# Side-chain edits in a minibinder against a bacterial cyclic nucleotide-binding domain-containing protein

The surface of interest on this bacterial cyclic nucleotide-binding domain-containing protein lies where its helical N-terminal segment meets a group of strands and their adjoining loops. The binder is a 66-residue miniprotein with four strands and two helices.

Target sequence: MTMNDRSPKMLDDALINTLGKVPLFAGLSRLQLIWLLSATSRVTVGANQLYFDEGESADSLYVFIGGEAVVEKRSNDGWQLLSTLKPGQTFGEMAIVDQLPRSARVRAVTNCLALNLKASRLESSPEVAAVIYRNIAAMQTMRLRAANEALSSRPR

Starting binder sequence: MRYEYASDDIIASLRSSDSPYDADAVELIIDDNDRVVAAWLYNEETDEFTFLSEPEAREFERRLRQ

Predicted complex (target, then binder):
């Protein structure tokens, strides 16, 4: 790594730009995004292995960077596909707020890369944490409204 | 696993070969057996990331070893 200072800076700048596009990080300045990147660690998961299983205790969230990965929930007939992750999407963020076990599993289909952010590391920057927790709360409010609308449309 | 940036010599070699990889920066994901199992490539001109997993990563590793 010692021969080209441009490559690490170039990759870091590109990751910072990517983080700036993540809805969960909306409202963070570039300096705050730089700090956020430094607070993450890279996590690679091999094909058909899990980032985490349904029911695991949780202390972190992830930002998906590359590969093919799916979110699945246990059903009577095996696993129900809930979504396919795309680069720049976050996953696992609900457990940071509600402190409940993982509500679904995240399985790599190919080798995958994600950034992991521990809740404890996030909380070491209260200003950044406040923005992120507000954004998570907004997402939860939107999901609750969608669920209430689905229930009100069901026959009695 | 460990993460290593490709040197300028490796990046220049990829560009000078008849290779589909056009990258200005490369980060390698290397397993405990020193095998490249994934890589991600950044092209400054297009501002795009390309993520290589198996089998693309094995082909990429082969080119790096030439």
């Amino acid at each position: 790594m010692t021969m080209n200072d441009r490559s690490p800076k170039m990759l870091d700048d590109a990751l910072i730009n990517t983080l700036g596009k993540v809805p969960l990080f909306a409202g963070l300045s570039r300096l705050q995004l730089i700090w956020l990147l430094s607070a993450t660690s890279r996590v690679t998961v091999g094909a058909n292995q899990l980032y985490f299983d349904e029911g695991e205790s949780a202390d972190s969230l992830y930002v998906f960077i590359g590969g093919e990965a799916v979110v699945e929930k246990r059903s009577n007939d095996g696993w129900q596909l809930l979504s396919t992750l795309k680069p720049g999407q976050t996953f696992g963020e609900m457990a940071i707020v509600d402190q409940l076990p993982r509500s679904a599993r995240v399985r790599a289909v190919t080798n995958c890369l994600a950034l992991n952010l521990k809740a404890s590391r996030l909380e070491s920057s209260p200003e950044v944490a406040a923005v992120i927790y507000r954004n998570i709360a907004a997402m939860q409010t939107m999901r609750l409204r969608a669920a209430n609308e689905a229930l009100s449309s069901r026959p009695r | 696993m460990r993460y290593e940036y490709a040197s300028d010599d490796i990046i220049a070699s990829l560009r000078s070969s008849d290779s589909p990889y056009d990258a200005d920066a490369v980060e390698l994901i290397i397993d405990d057996n020193d095998r490249v199992v994934a890589a991600w490539l950044y092209n400054e001109e297009t501002d795009e990331f390309t993520f290589l997993s198996e089998p693309e990563a094995r082909e990429f590793e082969r080119r790096l070893r030439q």

Structures and outcomes are computed, not measured, with each effect reflecting how a predictive model rates the interface. Each design is compared with its parent, the best sequence up to that point. The first parent is the starting binder, which has no reliable placement on the target.

## The binder's sheet and loops

Design 1 changes glutamate 44 to glutamine, phenylalanine 49 to tyrosine and phenylalanine 51 to tyrosine, and scores below the parent. A loop loses a charge and two fourth-strand rings gain hydroxyls, but the placement is too uncertain to explain the drop.

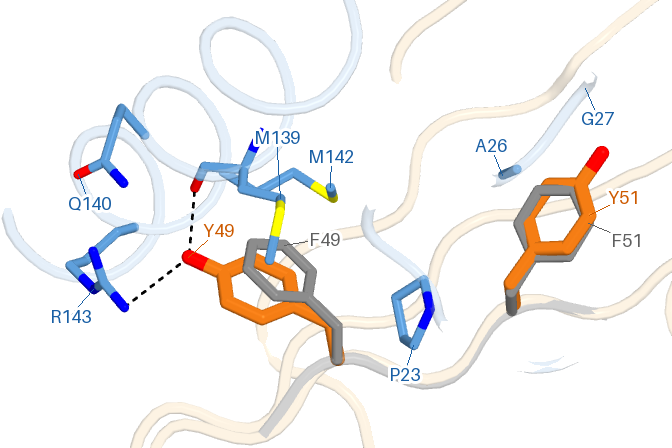
Phenylalanines 49 and 51 to tyrosine, with the parent overlaid on the new pose, old side chains in gray, new ones in orange and target residues, including Pro23, Met139 and Arg143, in blue. Here and below, any dashes link polar atoms that lie close in one sampled model; the text goes by what most predictions agree on, which may be fewer bonds.

Design 2 combines tyrosine 42 to leucine, glutamate 44 to leucine and glutamate 54 to leucine, and is predicted to be damaging. The added hydrophobic surface yields no defined interface.

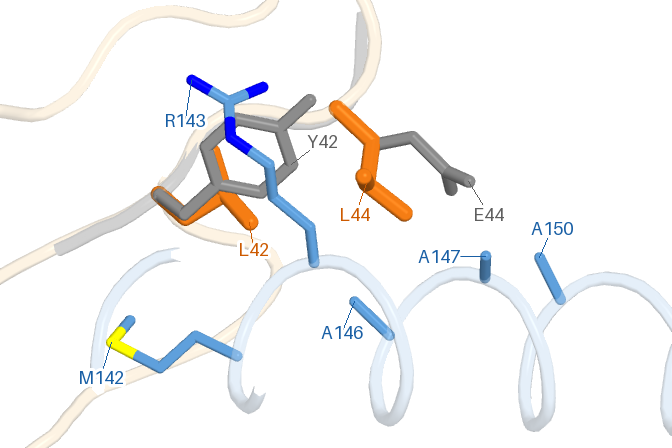
Tyrosine 42 and glutamate 44 to leucine near target Met142, Arg143 and Ala146, with the parent overlaid on the new pose.

In design 3, tyrosine 3 to phenylalanine alone scores below the parent. Removing this first-strand hydroxyl leaves the binder's position unresolved.

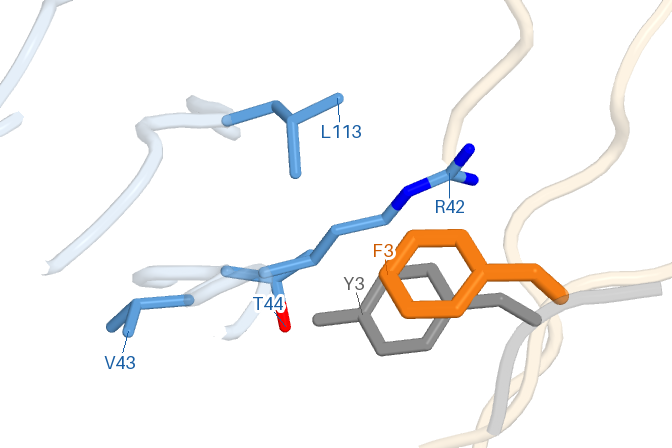
Tyrosine 3 to phenylalanine beside target Arg42, Thr44 and Leu113.

Design 4, alanine 38 to isoleucine, is expected to be a weaker binder. Branched side chains generally suit strands, but no dependable contacts emerge to explain this result.

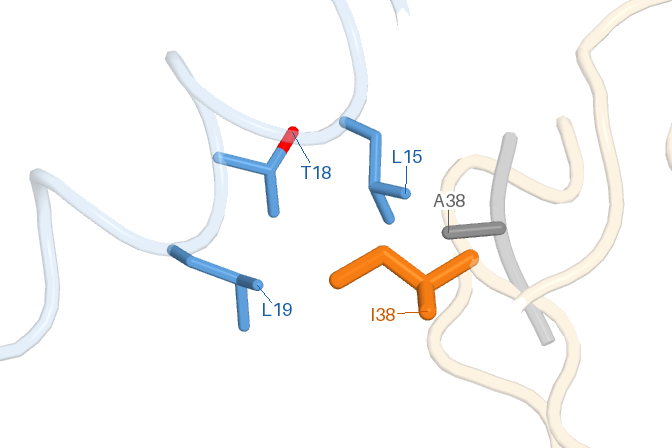
Alanine 38 to isoleucine near target Leu15, Thr18 and Leu19, with the parent overlaid on the new pose.

Tyrosine 42 to arginine, in design 5, is predicted to be damaging. A flexible cation replaces a third-strand ring, and the docking stays uncertain.

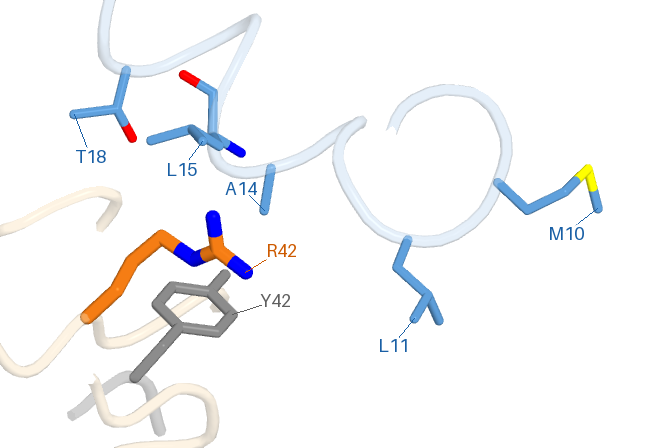
Tyrosine 42 to arginine near target Met10, Leu11 and Ala14.

Design 6 changes tyrosine 3 to valine, isoleucine 11 to valine and phenylalanine 49 to tyrosine, and scores below the parent. The first strand and first helix lose bulk, with no trustworthy interface from which to assign a cause.

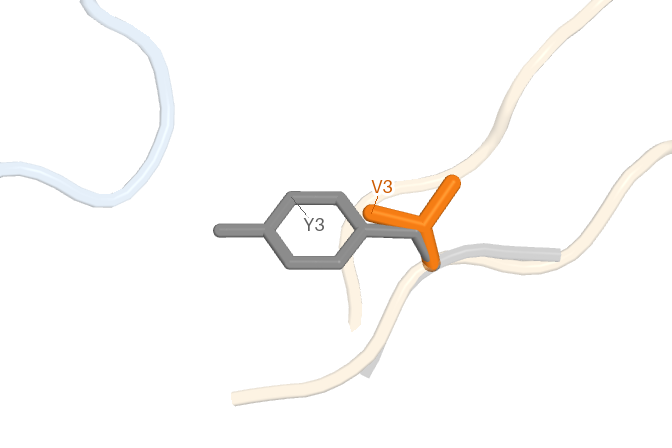
Tyrosine 3 to valine, with the parent overlaid on the new pose and no target residue close enough to draw.

With arginine 2 to glutamate, tyrosine 5 to phenylalanine and serine 7 to phenylalanine, design 7 is expected to bind more weakly. Reversing a charge and removing hydroxyls around the first strand does not settle the binder on a site.

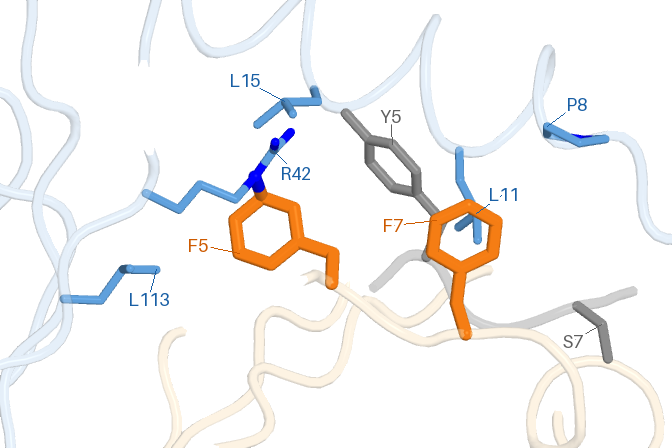
Tyrosine 5 and serine 7 to phenylalanine near target Pro8, Leu11 and Arg42, with the parent overlaid on the new pose.

Design 8 isolates phenylalanine 49 to tyrosine and scores below the parent. Every design carrying this hydroxyl fares worse, though none offers reliable contacts to say why. The starting sequence remains the parent.

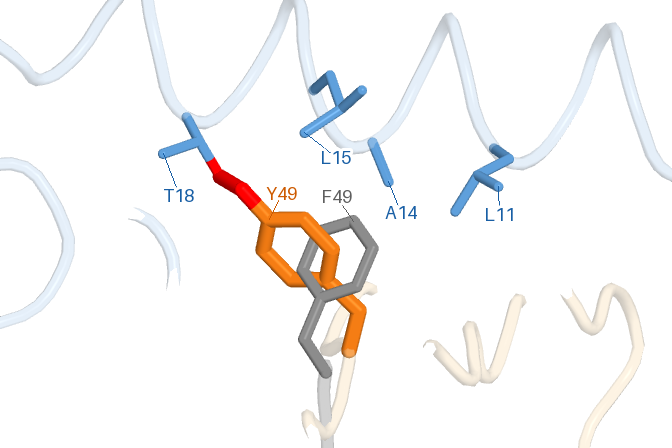
Phenylalanine 49 to tyrosine near target Leu11, Ala14 and Thr18.

Design 9 joins tyrosine 3 to phenylalanine, phenylalanine 49 to leucine and glutamate 54 to aspartate, and scores above the parent. The binder now has a defined position. Its Phe3 rests against target Arg42, Thr44 and Leu113, whose nonpolar portions suit a ring. Binder Leu49 meets the small helical Ala14 of the target, while binder Asp54 grazes target Thr110 and Asn111. Phe3 alone is unfavorable in design 3, so the gain appears to need at least one of the other edits. All three carry forward.

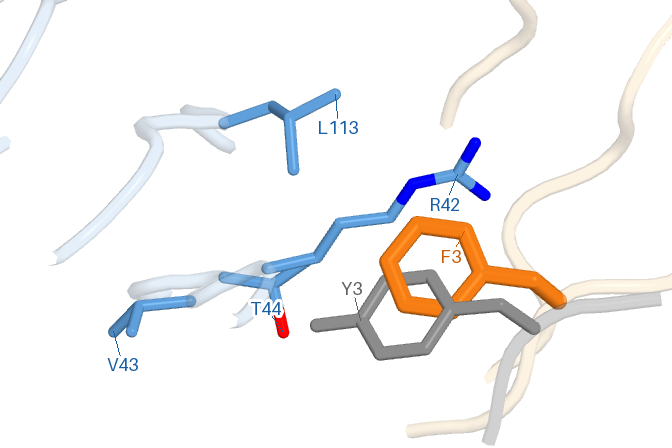
Tyrosine 3 to phenylalanine with target Arg42, Val43, Thr44 and Leu113.

## Across the target's helix and strands

Design 10 changes alanine 25 to tyrosine, glutamate 44 to proline and aspartate 54 to asparagine, a set predicted to be damaging. In the parent, binder Ala25 nestles against target Ser7, Met10 and Leu11, and binder Glu44 forms a salt bridge with target Arg6. The defined placement disappears, plausibly through crowding by the tyrosine or loss of the charge pair.

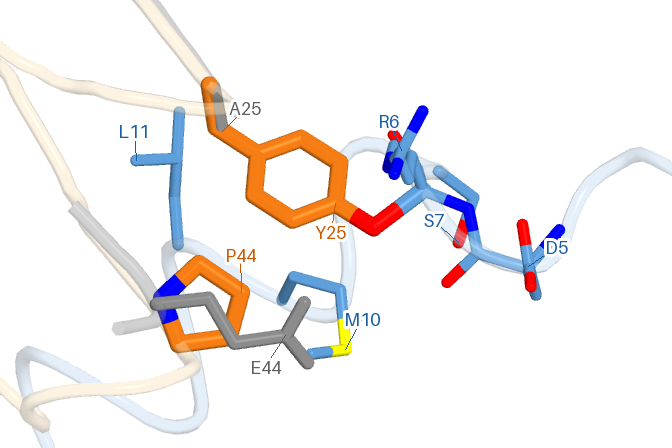
Alanine 25 to tyrosine and glutamate 44 to proline near target Arg6, Ser7, Met10 and Leu11.

Alanine 38 to isoleucine, alone in design 11, scores far below the parent. The alanine has no persistent target contact, yet its replacement leaves the docking uncertain. Lost contacts cannot explain this, although the extra bulk may disturb neighboring side chains in this parent.

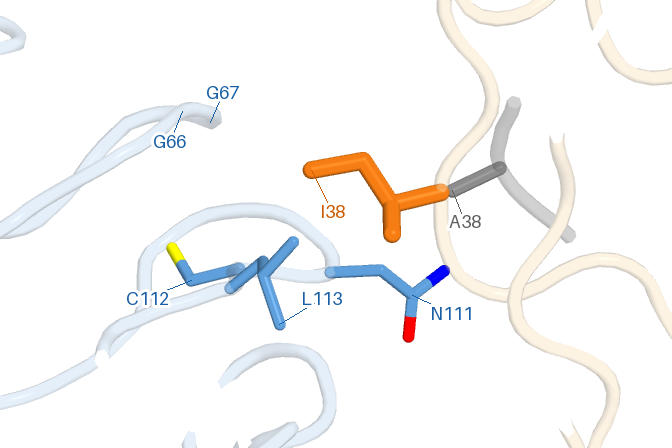
Alanine 38 to isoleucine near target Gly66, Asn111 and Leu113, with the variant overlaid on the parent's pose.

Design 12 carries phenylalanine 3 to tyrosine, arginine 15 to lysine and alanine 25 to methionine, and is expected to be a much weaker binder. It has no reliable placement. Binder Arg15 has no lasting contact to lose, so likelier causes are the hydroxyl restored to the ring facing target Leu113, or another large side chain where alanine fits against the target helix.

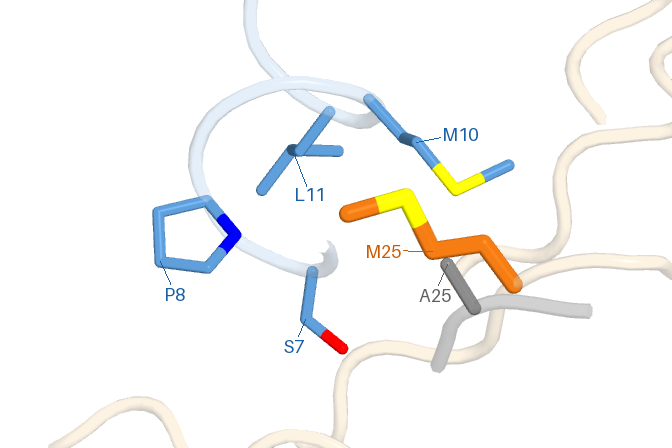
Alanine 25 to methionine near target Ser7, Pro8, Met10 and Leu11.

In design 13, tyrosine 5 to phenylalanine, glutamate 27 to lysine and phenylalanine 51 to tyrosine are together predicted to be severely damaging. The parent's Tyr5 lies against target Ser7, Pro8 and Leu11, its Glu27 pairs with target Arg42, and its Phe51 covers target Gly66, Gly67, Cys112 and Leu113. The variant cannot be placed with confidence. Lysine would be expected to repel the arginine, and a hydroxyl may fit poorly over the glycines, but these effects are not separated.

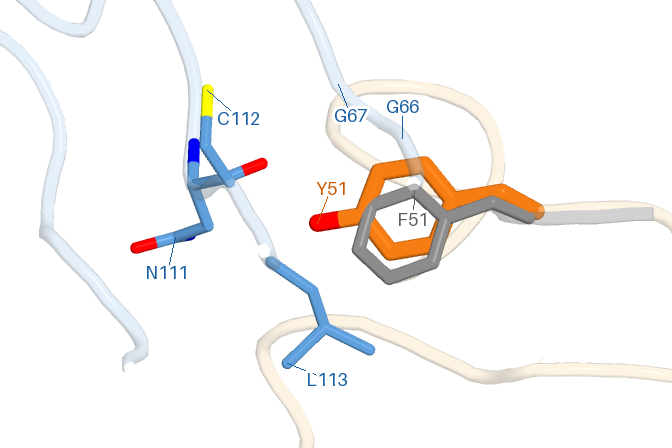
Phenylalanine 51 to tyrosine near target Gly66, Gly67, Cys112 and Leu113, with the variant overlaid on the parent's pose.

Design 14, tryptophan 40 to leucine, scores far above the parent. From the third strand, tryptophan contacts target Leu15, Ile65 and Leu113, whereas leucine contacts target Leu11. Binder Glu27 also gains packing against its salt-bridge partner, target Arg42. A smaller aliphatic residue probably lets the sheet seat better on this hydrophobic patch. The gain belongs to this single edit, which enters the parent.

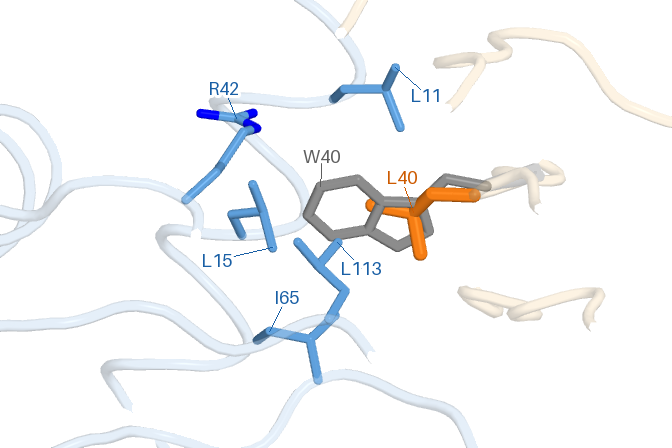
Tryptophan 40 to leucine among target Leu11, Leu15, Arg42, Ile65 and Leu113.

## The rim near target Thr110 and Asn111

Design 15 changes isoleucine 30 to leucine, alanine 38 to isoleucine and arginine 58 to alanine, and is expected to be a weaker binder. Binder Ile38 leans on target Asn111, which alanine only brushes, while binder Ser53 loses its hydrogen bond to that residue's backbone. Binder positions 30 and 58 make no stable target contact before or after. New packing of binder Met1 on target Thr44, and of binder Leu40 on target Leu113, does not offset the decline.

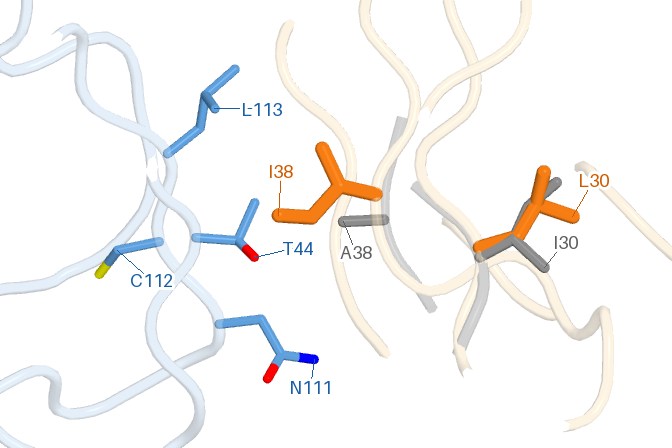
Alanine 38 to isoleucine and isoleucine 30 to leucine with target Thr44, Asn111 and Leu113.

Design 16 combines arginine 15 to lysine, isoleucine 30 to leucine and proline 55 to glutamate, and is predicted to be advantageous. None of these positions steadily touches the target in either form, but the rim rearranges. Binder Ser53 trades its hydrogen bond to the backbone of target Asn111 for packing, and binder Asp54 gains hydrogen bonds to that asparagine's backbone and side chain. Removing the adjacent proline may free Asp54 to reach it, although no variant isolates that edit. All three pass into the parent.

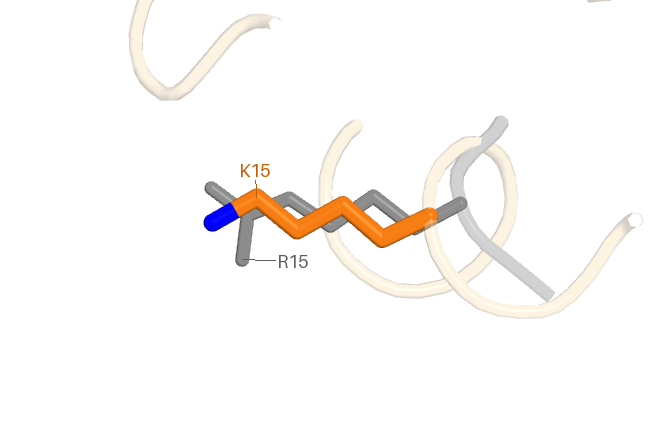
Arginine 15 to lysine, with no target residue near enough to draw.

With isoleucine 29 to valine, serine 53 to proline and arginine 58 to alanine, design 17 scores below the parent. The shorter binder Val29 keeps target Thr44 but no longer reaches Leu113. Binder Pro53 rests on target Thr110, giving up serine's hydrogen bond to it and the contact with Asn111. Binder Tyr5 also loses touch with target Met1. Binder position 58 still has no steady contact, so any effect there is probably indirect.

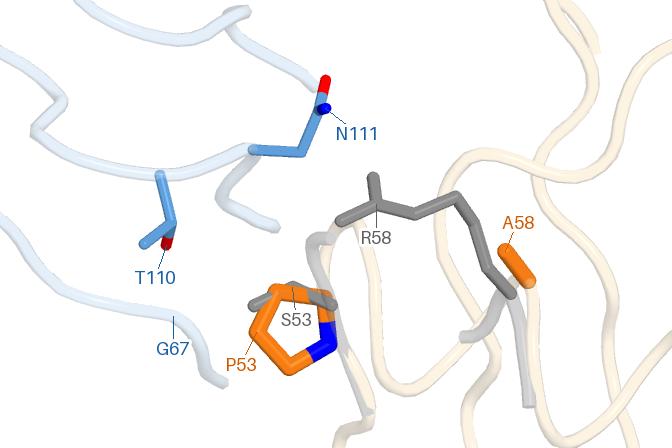
Serine 53 to proline and arginine 58 to alanine with target Gly67, Thr110 and Asn111.

Design 18 changes serine 16 to alanine, alanine 38 to isoleucine and serine 53 to proline, and is predicted to be tolerated, scoring about level with the parent. Binder Ile38 meets target Asn111, binder Pro53 again replaces a hydrogen bond with packing on target Thr110, and position 16 has no regular partner. Elsewhere, gains and losses may cancel. Binder Met1 gains target Arg42 and Thr44, and binder Glu27 gains target Leu11, while binder Phe3 loses target Thr44 and Leu113, and binder Tyr5 loses target Met1.

Ile38 and Pro53 can therefore be accommodated together in this background. That casts suspicion on Val29 in design 17 and on Ala58 in designs 15 and 17, without proving either responsible. The parent is retained.

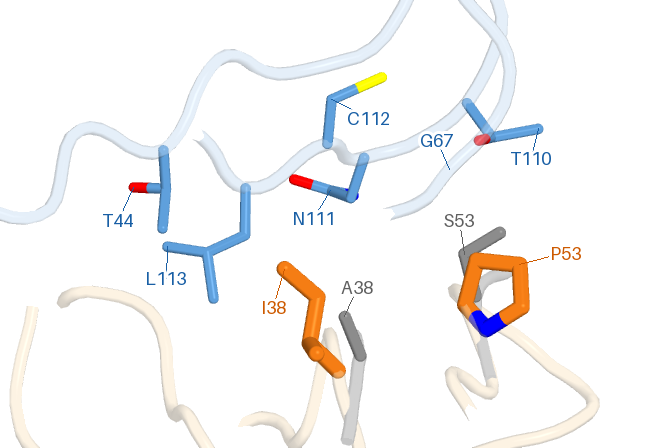
Serine 53 to proline and alanine 38 to isoleucine near target Thr110, Asn111 and Leu113.

## The whole interface

Design 16 is the best overall, scoring far above the start with a confidently predicted interface. Its retained edits give Phe3, Lys15, Leu30, Leu40, Leu49, Asp54 and Glu55.

Final binder sequence: MRFEYASDDIIASLKSSDSPYDADAVELILDDNDRVVAALLYNEETDELTFLSDEEAREFERRLRQ

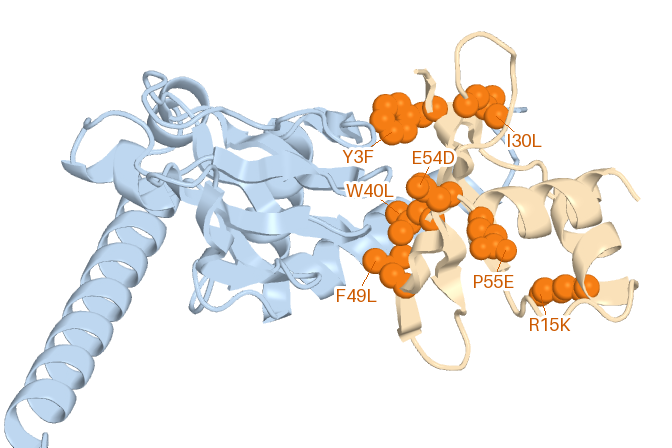
The final complex, with the target in pale blue, the binder in pale orange and side chains that differ from the start as orange spheres.

The predictions favor a binder sheet whose hydrophobic side chains are sized to span the target's helix and strands. The clearest preference is for leucine over tryptophan at binder position 40, which touches target Leu11 and Ile65 in the final complex. Other preferences rest largely on modelled contacts and combined edits. Binder Phe3, Ile29 and Phe51 supply nonpolar packing around target Leu113, while binder Tyr5, Tyr42, Leu49 and the small Ala25 cover the target helix from Ser7 to Ala14.

Around this core, the predictions favor acidic residues at binder positions 27 and 44, opposite target Arg42 and Arg6, and short hydrogen-bonding residues at 53 and 54, opposite target Thr110 and Asn111. They disfavor designs with bulk at binder position 25, a positive charge at 27, a shortened side chain at 29, alanine at 58, or tyrosine at 3, 49 or 51. Isoleucine at 38 is at best tolerated, showing that an added contact need not make a better predicted binder.